Student: How does a binder hold a surface where hydrophobic side chains and exposed backbone lie among charged groups, most of them acidic? That is the problem a 75-residue minibinder faces on a DUF4352 domain-containing protein from Acinetobacter rudis.

Target sequence: MITVNSYAEKLEIISSWFDEGPSNDEGIPLYVFTINLTQVDHKLIGEYCYVSNYGKRDDCNNPIRGKKISTGLYQVDFNSSFGGKNGLAEIKFLDKKMYWIVHRFPRYGAYSIPKESTLVLD

Starting binder: MIEIIDRGDAIVYRFTPEDNRDVVFVLYYFPESGKQSLFIKRPGSKRWEPVPYETAREIAARFFYLEDGRLRPIE

Predicted complex (target, then binder):
Amino acid sequence: MITVNSYAEKLEIISSWFDEGPSNDEGIPLYVFTINLTQVDHKLIGEYCYVSNYGKRDDCNNPIRGKKISTGLYQVDFNSSFGGKNGLAEIKFLDKKMYWIVHRFPRYGAYSIPKESTLVLD
Amino acid sequence: MIEIIDRGDAIVYRFTPEDNRDVVFVLYYFPESGKQSLFIKRPGSKRWEPVPYETAREIAARFFYLEDGRLRPIE
């Protein structure tokens, strides 16, 4: 008798996304927004990094956690390395782009995160 | 070879590691705050990537040390 295991294999999708501002004479962008993600089941985990003013301000090593709302649409929570907590954003994948929009900025501390951004696959 | 560019509120250092000549670094040093911000250009890439702050300080410390408010190359 052969017993069939009923659980399904998990599929991981690993991706890196970025948006950047205009570059100066050295070729360095005004800002860079980077989101690294792993998508497993209906969950999303990852991290973001936002560097602005040519590196004068950086808000990095910030975990992102979220779950799928519908096809290609995730609600995520995040904190800021500057101390802000309980940020809420929406991530939408459409036409090989990622749309980022903050619904609630982090509270109880500072943060450096754009309200909206359109990121491309790295 | 380290190229140094003074931009007023920042000093910019452009250099390549000895053990990976295909990688180029650009370090921004902001004297007023003492902040160091590192960018890397990887082989085959057209863009400059910011390096996370803690990693950037570890990398920069292999090439520079801070003395009297200035970054000096390690010999």
């Amino acid at each position: 008798m052969i017993t069939v295991n009923s659980y399904a294999e998990k599929l991981e999708i690993i991706s890196s996304w970025f948006d950047e501002g205009p570059s100066n004479d050295e070729g360095i962008p005004l800002y860079v927004f980077t989101i690294n993600l792993t998508q497993v089941d209906h969950k999303l985990i990852g991290e973001y990094c936002y560097v602005s003013n040519y590196g004068k301000r950086d808000d990095c090593n910030n975990p992102i956690r979220g779950k799928k709302i519908s096809t290609g649409l995730y609600q995520v929570d995040f904190n800021s390395s500057f101390g802000g907590k309980n940020g809420l954003a929406e991530i939408k994948f459409l036409d090989k782009k990622m749309y980022w929009i903050v619904h609630r900025f982090p509270r109880y501390g500072a943060y450096s995160i754009p309200k909206e951004s359109t990121l491309v696959l790295d | 070879m380290i190229e140094i560019i003074d931009r007023g509120d920042a000093i910019v250092y452009r250099f390549t590691p000895e053990d990976n000549r295909d990688v180029v670094f650009v370090l921004y040093y902001f004297p007023e705050s003492g902040k160091q911000s590192l960018f890397i250009k990887r082989p085959g890439s057209k863009r400059w990537e910011p390096v996370p702050y803690e990693t950037a300080r570890e990398i920069a410390a292999r090439f520079f040390y801070l003395e009297d408010g200035r970054l000096r190359p390690i010999e």

Tutor: All the structures and binding effects here are computed predictions, not measurements. Substitutions are always in the binder, and each variant is compared with its parent, the best design so far.

Student: What does K35E+R47Y do? Binder K35 lies against target K56 and forms a salt bridge with D58, while binder R47 rests on target F18 and pairs with D122.

Tutor: Predicted affinity falls, and no reliable bound arrangement emerges. Both substitutions remove a positive charge beside a target acid, so either could be responsible.

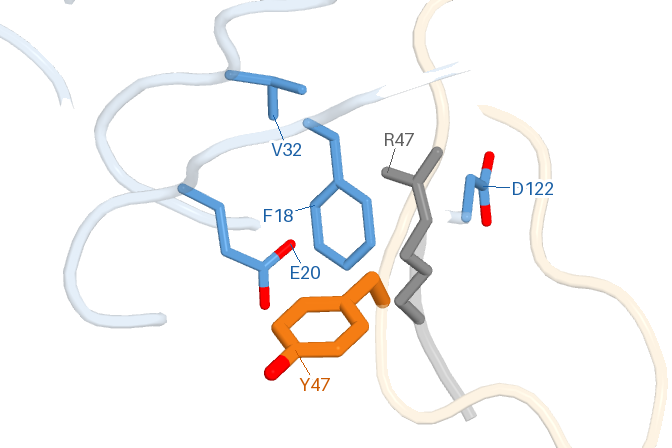
R47Y is overlaid on the parent's pose near target F18, E20 and D122, with the old side chain gray, the new one orange and target residues blue. Each close-up shows one of several predicted models, with close polar atoms joined by dashes; the description keeps to bonds found in a majority of the models.

Student: And D9F+R47M? It changes the same arginine, along with binder D9, which pairs with target K56.

Tutor: That gives a predicted loss, with the binder's placement uncertain. Hydrophobic side chains cannot maintain either salt bridge, which may explain it.

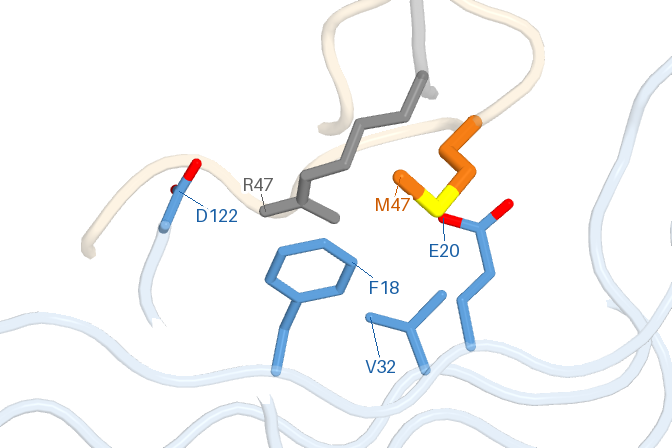
R47M is shown near target F18, E20 and D122.

Student: What about R47L alone, beside target F18 and D122?

Tutor: Predicted affinity drops, so changing this arginine is enough to hurt. The new contacts are unresolved. Leucine could in principle pack against F18, which suggests that arginine's charge or reach matters.

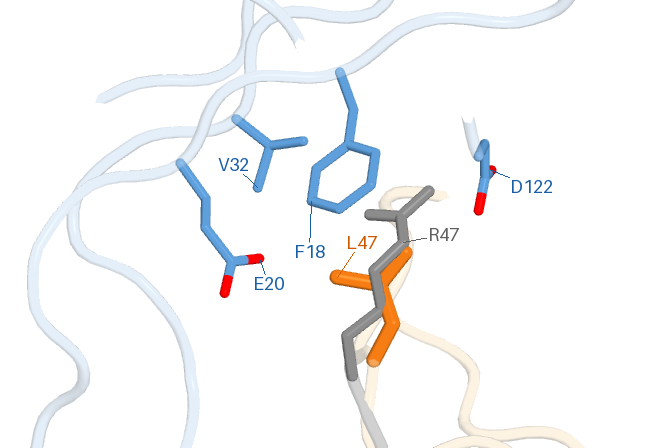
R47L is overlaid on the parent's pose beside target F18, V32 and D122.

Student: S37Q+R47M also changes binder S37, which hydrogen-bonds to the backbone of target G55. What happens?

Tutor: The result is a predicted loss, without a dependable pose. Glutamine may be too long for serine's place, but losing the arginine could account for the outcome by itself.

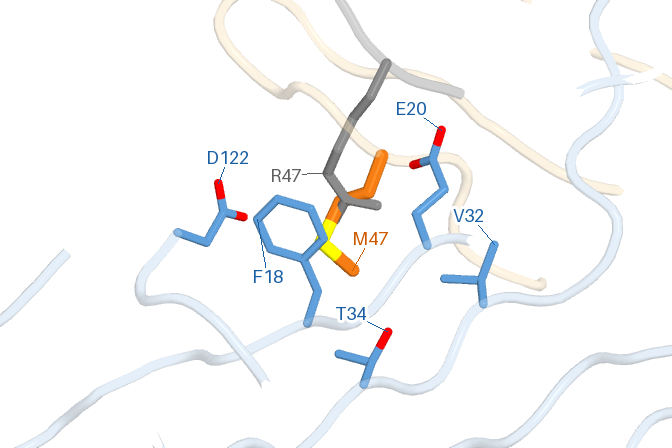
R47M appears with target F18, E20, T34 and D122.

Student: How does Y28M+F30L fare? Binder Y28 hydrogen-bonds to target N24 and E26 and touches I28, while binder F30 covers target G55 and K56.

Tutor: Predicted affinity declines, and the binder has no clear placement. Both rings and the tyrosine hydroxyl are gone, probably costing packing and hydrogen bonds, though the two effects cannot be separated.

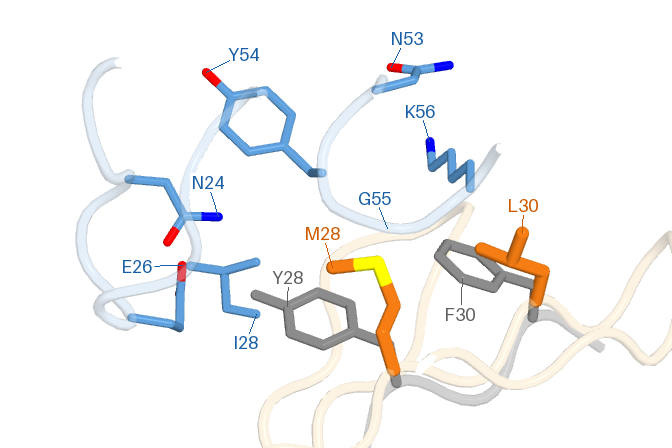
Y28M+F30L is shown with target N24, E26, I28, G55 and K56.

Student: And R47Y by itself, at the contact with target F18 and D122?

Tutor: It is a predicted loss, with no trustworthy contacts to inspect. A ring and a hydroxyl apparently do not replace a positive charge here.

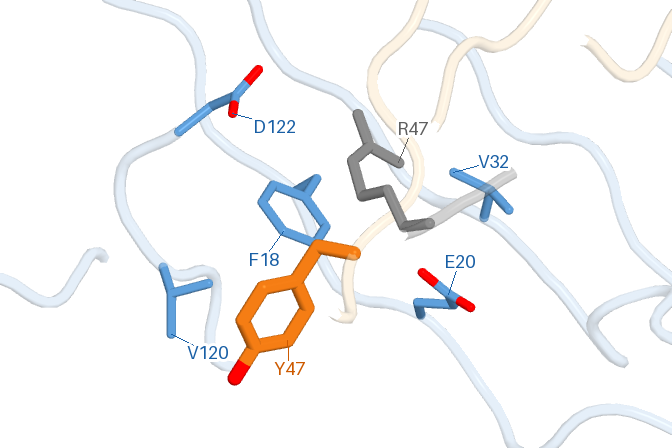
R47Y appears near target F18, E20, V120 and D122.

Student: What about F30Y+Q36L? Binder F30 lies on target G55 and K56, while binder Q36 has no lasting target contact.

Tutor: Predicted affinity is about unchanged, so the parent stays. Y30 hydrogen-bonds to the backbone of target N53 and Y54, and L36 remains unengaged. Binder S37 loses its bond to target G55, perhaps offsetting the new bonds.

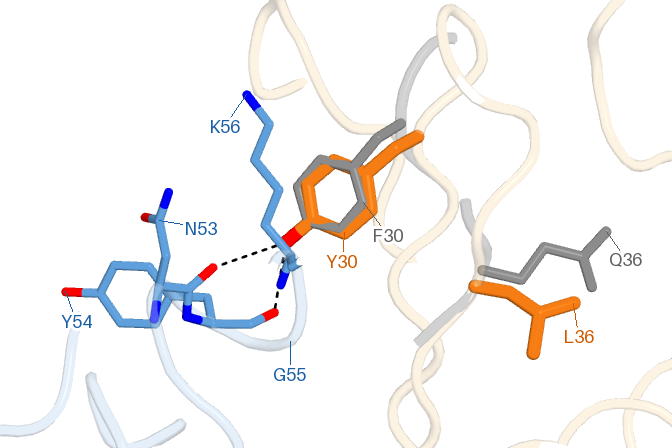
F30Y+Q36L is shown with target N53, Y54, G55 and K56.

Student: In R7Y+K35E, binder R7 starts out paired with target E26, and binder K35 with target D58. What follows?

Tutor: A predicted loss follows, and the pose is uncertain. One positive charge is removed and another reversed, both beside acids, so either may contribute.

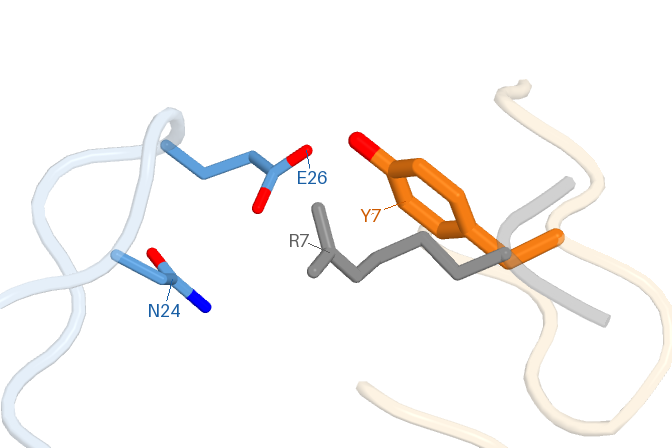
R7Y is overlaid on the parent's pose near target N24 and E26.

Student: What does R47E do where the arginine meets target F18 and D122?

Tutor: It lowers predicted affinity and leaves no convincing complex. Glutamate could repel D122, but since neutral replacements also lose, the missing arginine is the simpler explanation.

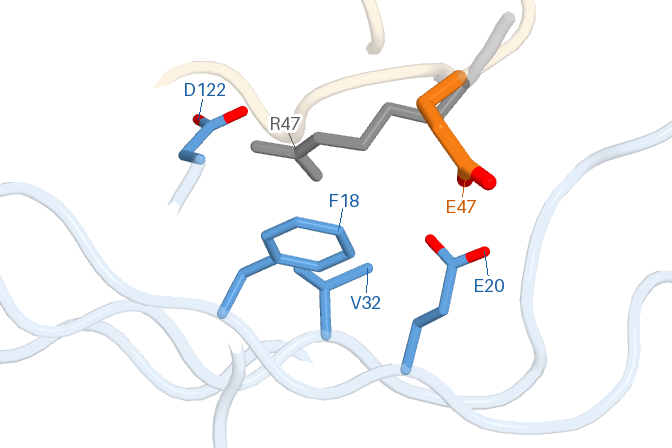
R47E is overlaid on the parent's pose beside target F18, E20 and D122.

Student: And F39E? Binder F39 nestles against target I28, V51, Y54 and G55.

Tutor: Predicted affinity falls. The geometry is unresolved, but burying a carboxylate against this largely nonpolar patch is probably costly, because it must give up its surrounding water.

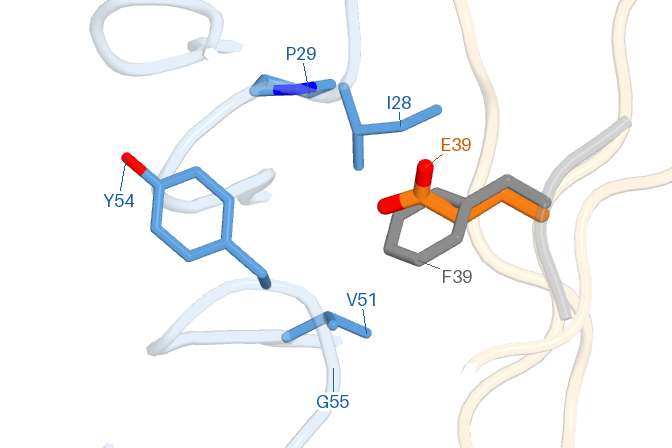
F39E is overlaid on the parent's pose among target I28, V51, Y54 and G55.

Student: Y28F+F39R changes that same ring, plus the tyrosine bonded to target N24 and E26. How does it compare?

Tutor: It brings a predicted loss, with no settled pose. Charge on the nonpolar patch and removal of the hydroxyl are both plausible causes.

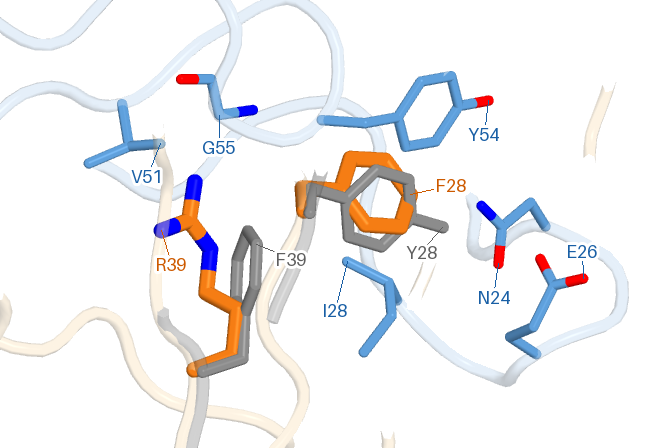
Y28F+F39R is overlaid on the parent's pose near target N24, E26, I28 and V51.

Student: What about W48F? Binder W48 sits in a loop, against target G27 and I28.

Tutor: The predicted gain is large, and this variant becomes the parent. F48 touches the same residues, so the contacts do not explain it. The smaller ring may simply fit this target loop more comfortably.

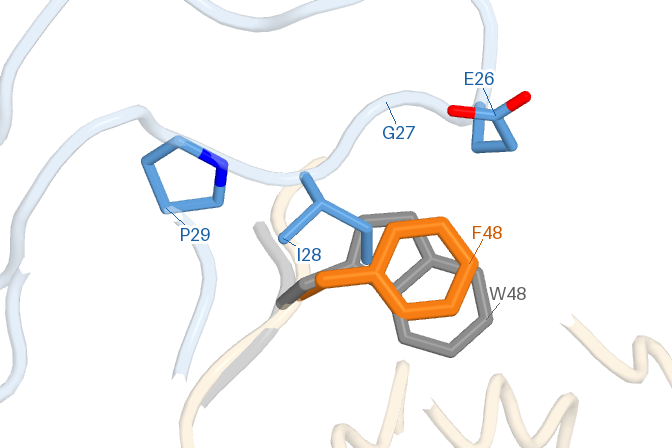
W48F is shown beside target G27, I28 and P29.

Student: And R7K, where the binder's arginine leans on target E26 and forms a salt bridge with it?

Tutor: Predicted affinity holds roughly level, and the parent is kept. Lysine preserves the salt bridge, suggesting that either positive side chain serves.

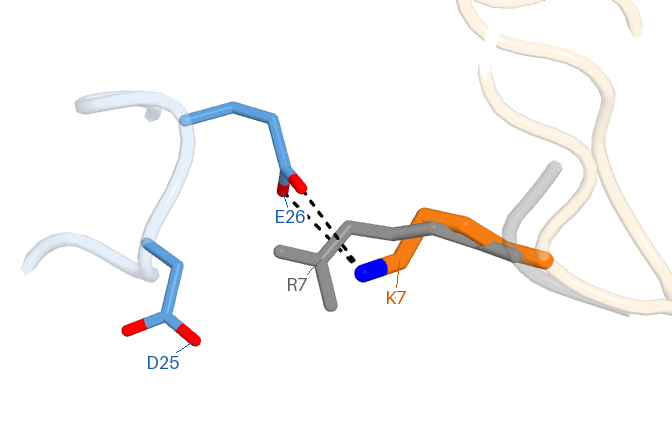
R7K appears beside target D25 and E26.

Student: What does R7K+F39W do? It combines that change at target E26 with one at the ring touching target I28, V51, Y54 and G55.

Tutor: Predicted affinity rises, and both substitutions carry forward. W39 now reaches target P29 and V32 and hydrogen-bonds to the Y54 backbone, although its G55 contact and binder S37's bond to G55 disappear. Since R7K alone makes little difference, the broader ring probably supplies the gain by covering more hydrophobic surface.

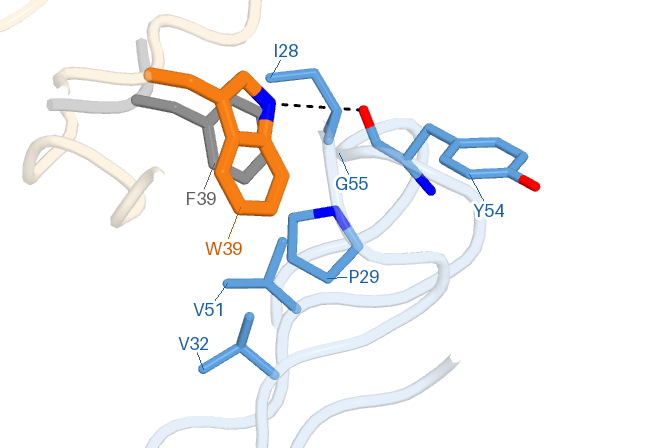
F39W is shown among target I28, P29, V32, V51 and Y54.

Student: How about E49K+A60T? Neither binder residue steadily touches the target in this parent, though loop residue E49 lies near target D122 in the starting design.

Tutor: This is a predicted gain, and the pair joins the parent. K49 forms a salt bridge with D122, while T60, in the helix, makes no regular contact. The charge reversal is the likelier cause, but no variant isolates it.

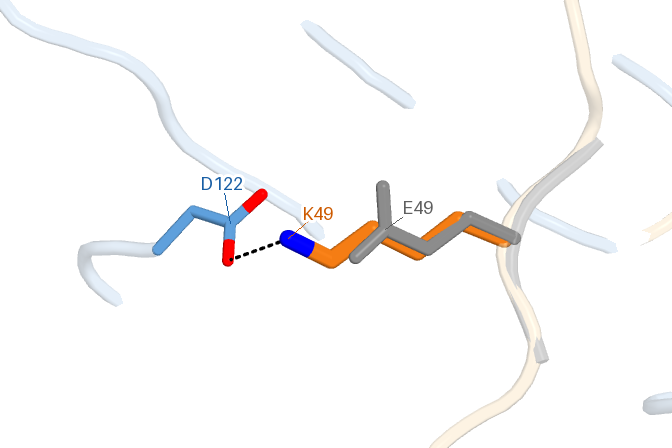
E49K is shown with target D122.

Student: And W39R+R47F? Binder W39 spans the hydrophobic patch, and binder R47 now pairs with target E20 and D122 while touching F18.

Tutor: Predicted affinity falls sharply, and the binder cannot be placed reliably. Putting charge on the nonpolar patch while taking it away from the acids probably mismatches both sites.

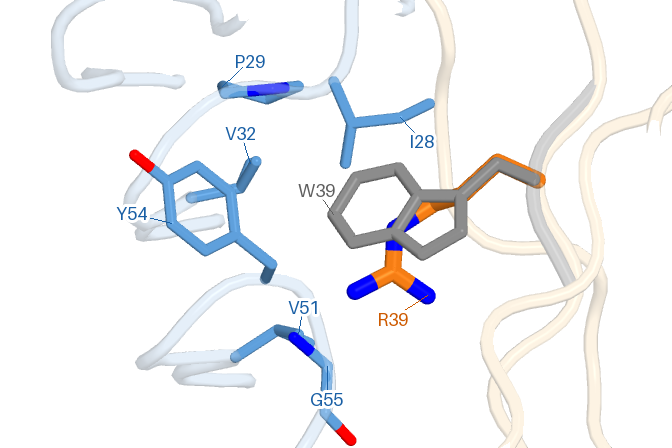
W39R is overlaid on the parent's pose among target I28, P29, V32, V51 and Y54.

Student: What happens with I5K+S33E? Binder I5 touches target E26, and binder S33 has no consistent partner.

Tutor: There is little predicted change, so neither is kept. K5 pairs with target D25 and E26, E33 pairs with target K56, and binder V12 meets E26. However, binder K35 loses a hydrogen bond to the target's G55 backbone. That loss, or competition from water, may cancel the added salt bridges.

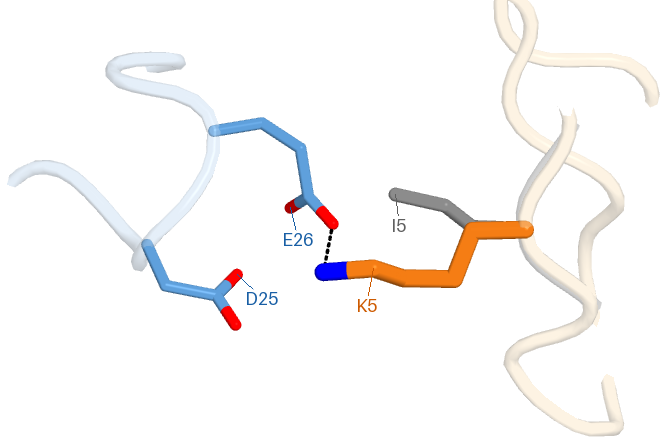
I5K appears near target D25 and E26.

Student: And S33E+Y53Q, at binder loop and helix positions that both lack a stable target contact?

Tutor: Predicted affinity stays about the same, and the parent stands. E33 pairs with target K56, and Q53 touches target D58. Binder K35 shifts its backbone bond from target G55 to K56 and loses its salt bridge with D58, so this looks like an even trade.

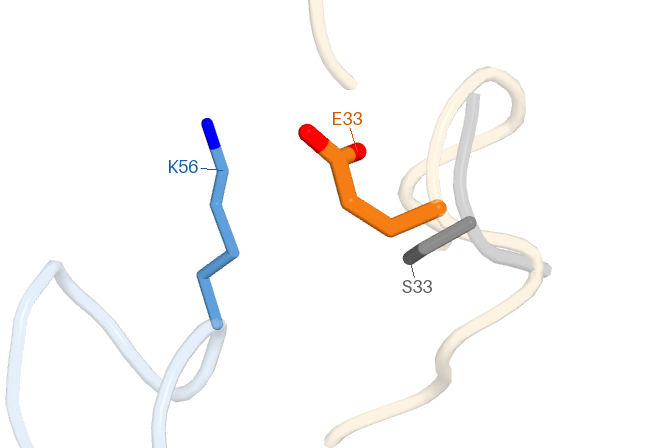
S33E is shown beside target K56.

Student: What does K7F+F48M do? Binder K7 pairs with target E26, and binder F48 rests on target G27 and I28.

Tutor: It causes a large predicted loss. M48 keeps the same neighbors, but F7 finds no steady partner. Binder I5 and Y28 also lose their contacts with E26, and Y28 leaves target Y54. Disruption around E26 is a plausible cause, although losing the ring at 48 may contribute.

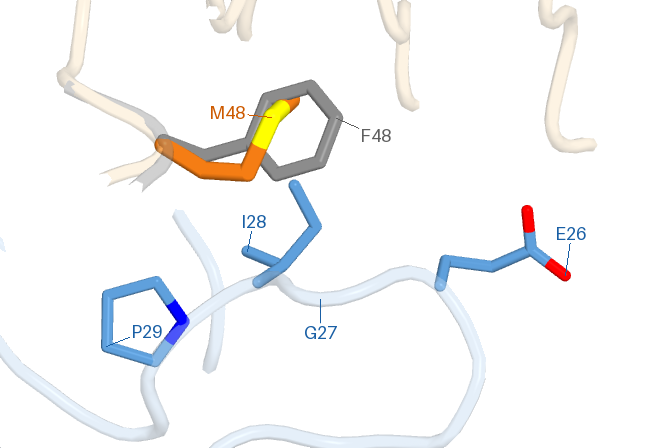
F48M is shown near target E26, G27, I28 and P29.

Student: Which design comes out best overall?

Tutor: The one carrying R7K+F39W+W48F+E49K+A60T, with a large predicted gain over the start.

Its sequence is: MIEIIDKGDAIVYRFTPEDNRDVVFVLYYFPESGKQSLWIKRPGSKRFKPVPYETAREITARFFYLEDGRLRPIE

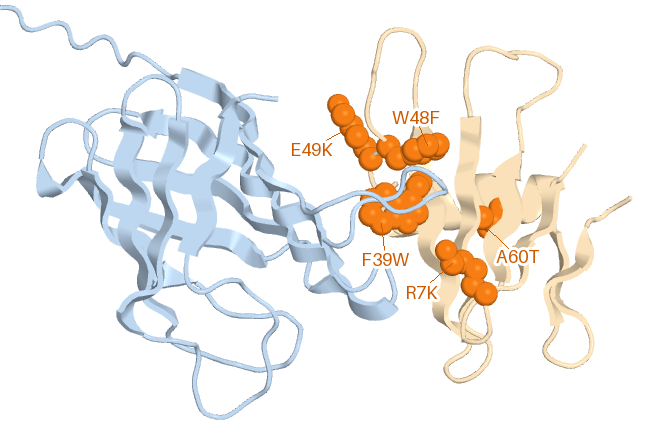
The final complex shows the target in pale blue and the binder in pale orange, with side chains that differ from the start as orange spheres.

Student: So what does this target want from a binder?

Tutor: The predictions favor an aromatic center with each ring sized to its position. At binder 39, tryptophan covers target I28, P29, V32, V51 and Y54, whereas at binder 48 the smaller phenylalanine is preferred against target G27 and I28. Binder Y28 bonds to target N24 and E26, and binder F30 covers target G55 and K56, though neither is changed alone.

Around that center, they favor positive charges facing the target's acids: lysine or arginine at binder 7 for E26, binder K35 for D58, binder R47 for E20 and D122, and probably binder K49 for D122. They argue against charge at 39, hydrophobic or acidic replacements for R47, and removing the rings at 28 and 30 together. Extra polar contacts bring no clear predicted gain in the variants where they come at the expense of existing ones and add no larger ring.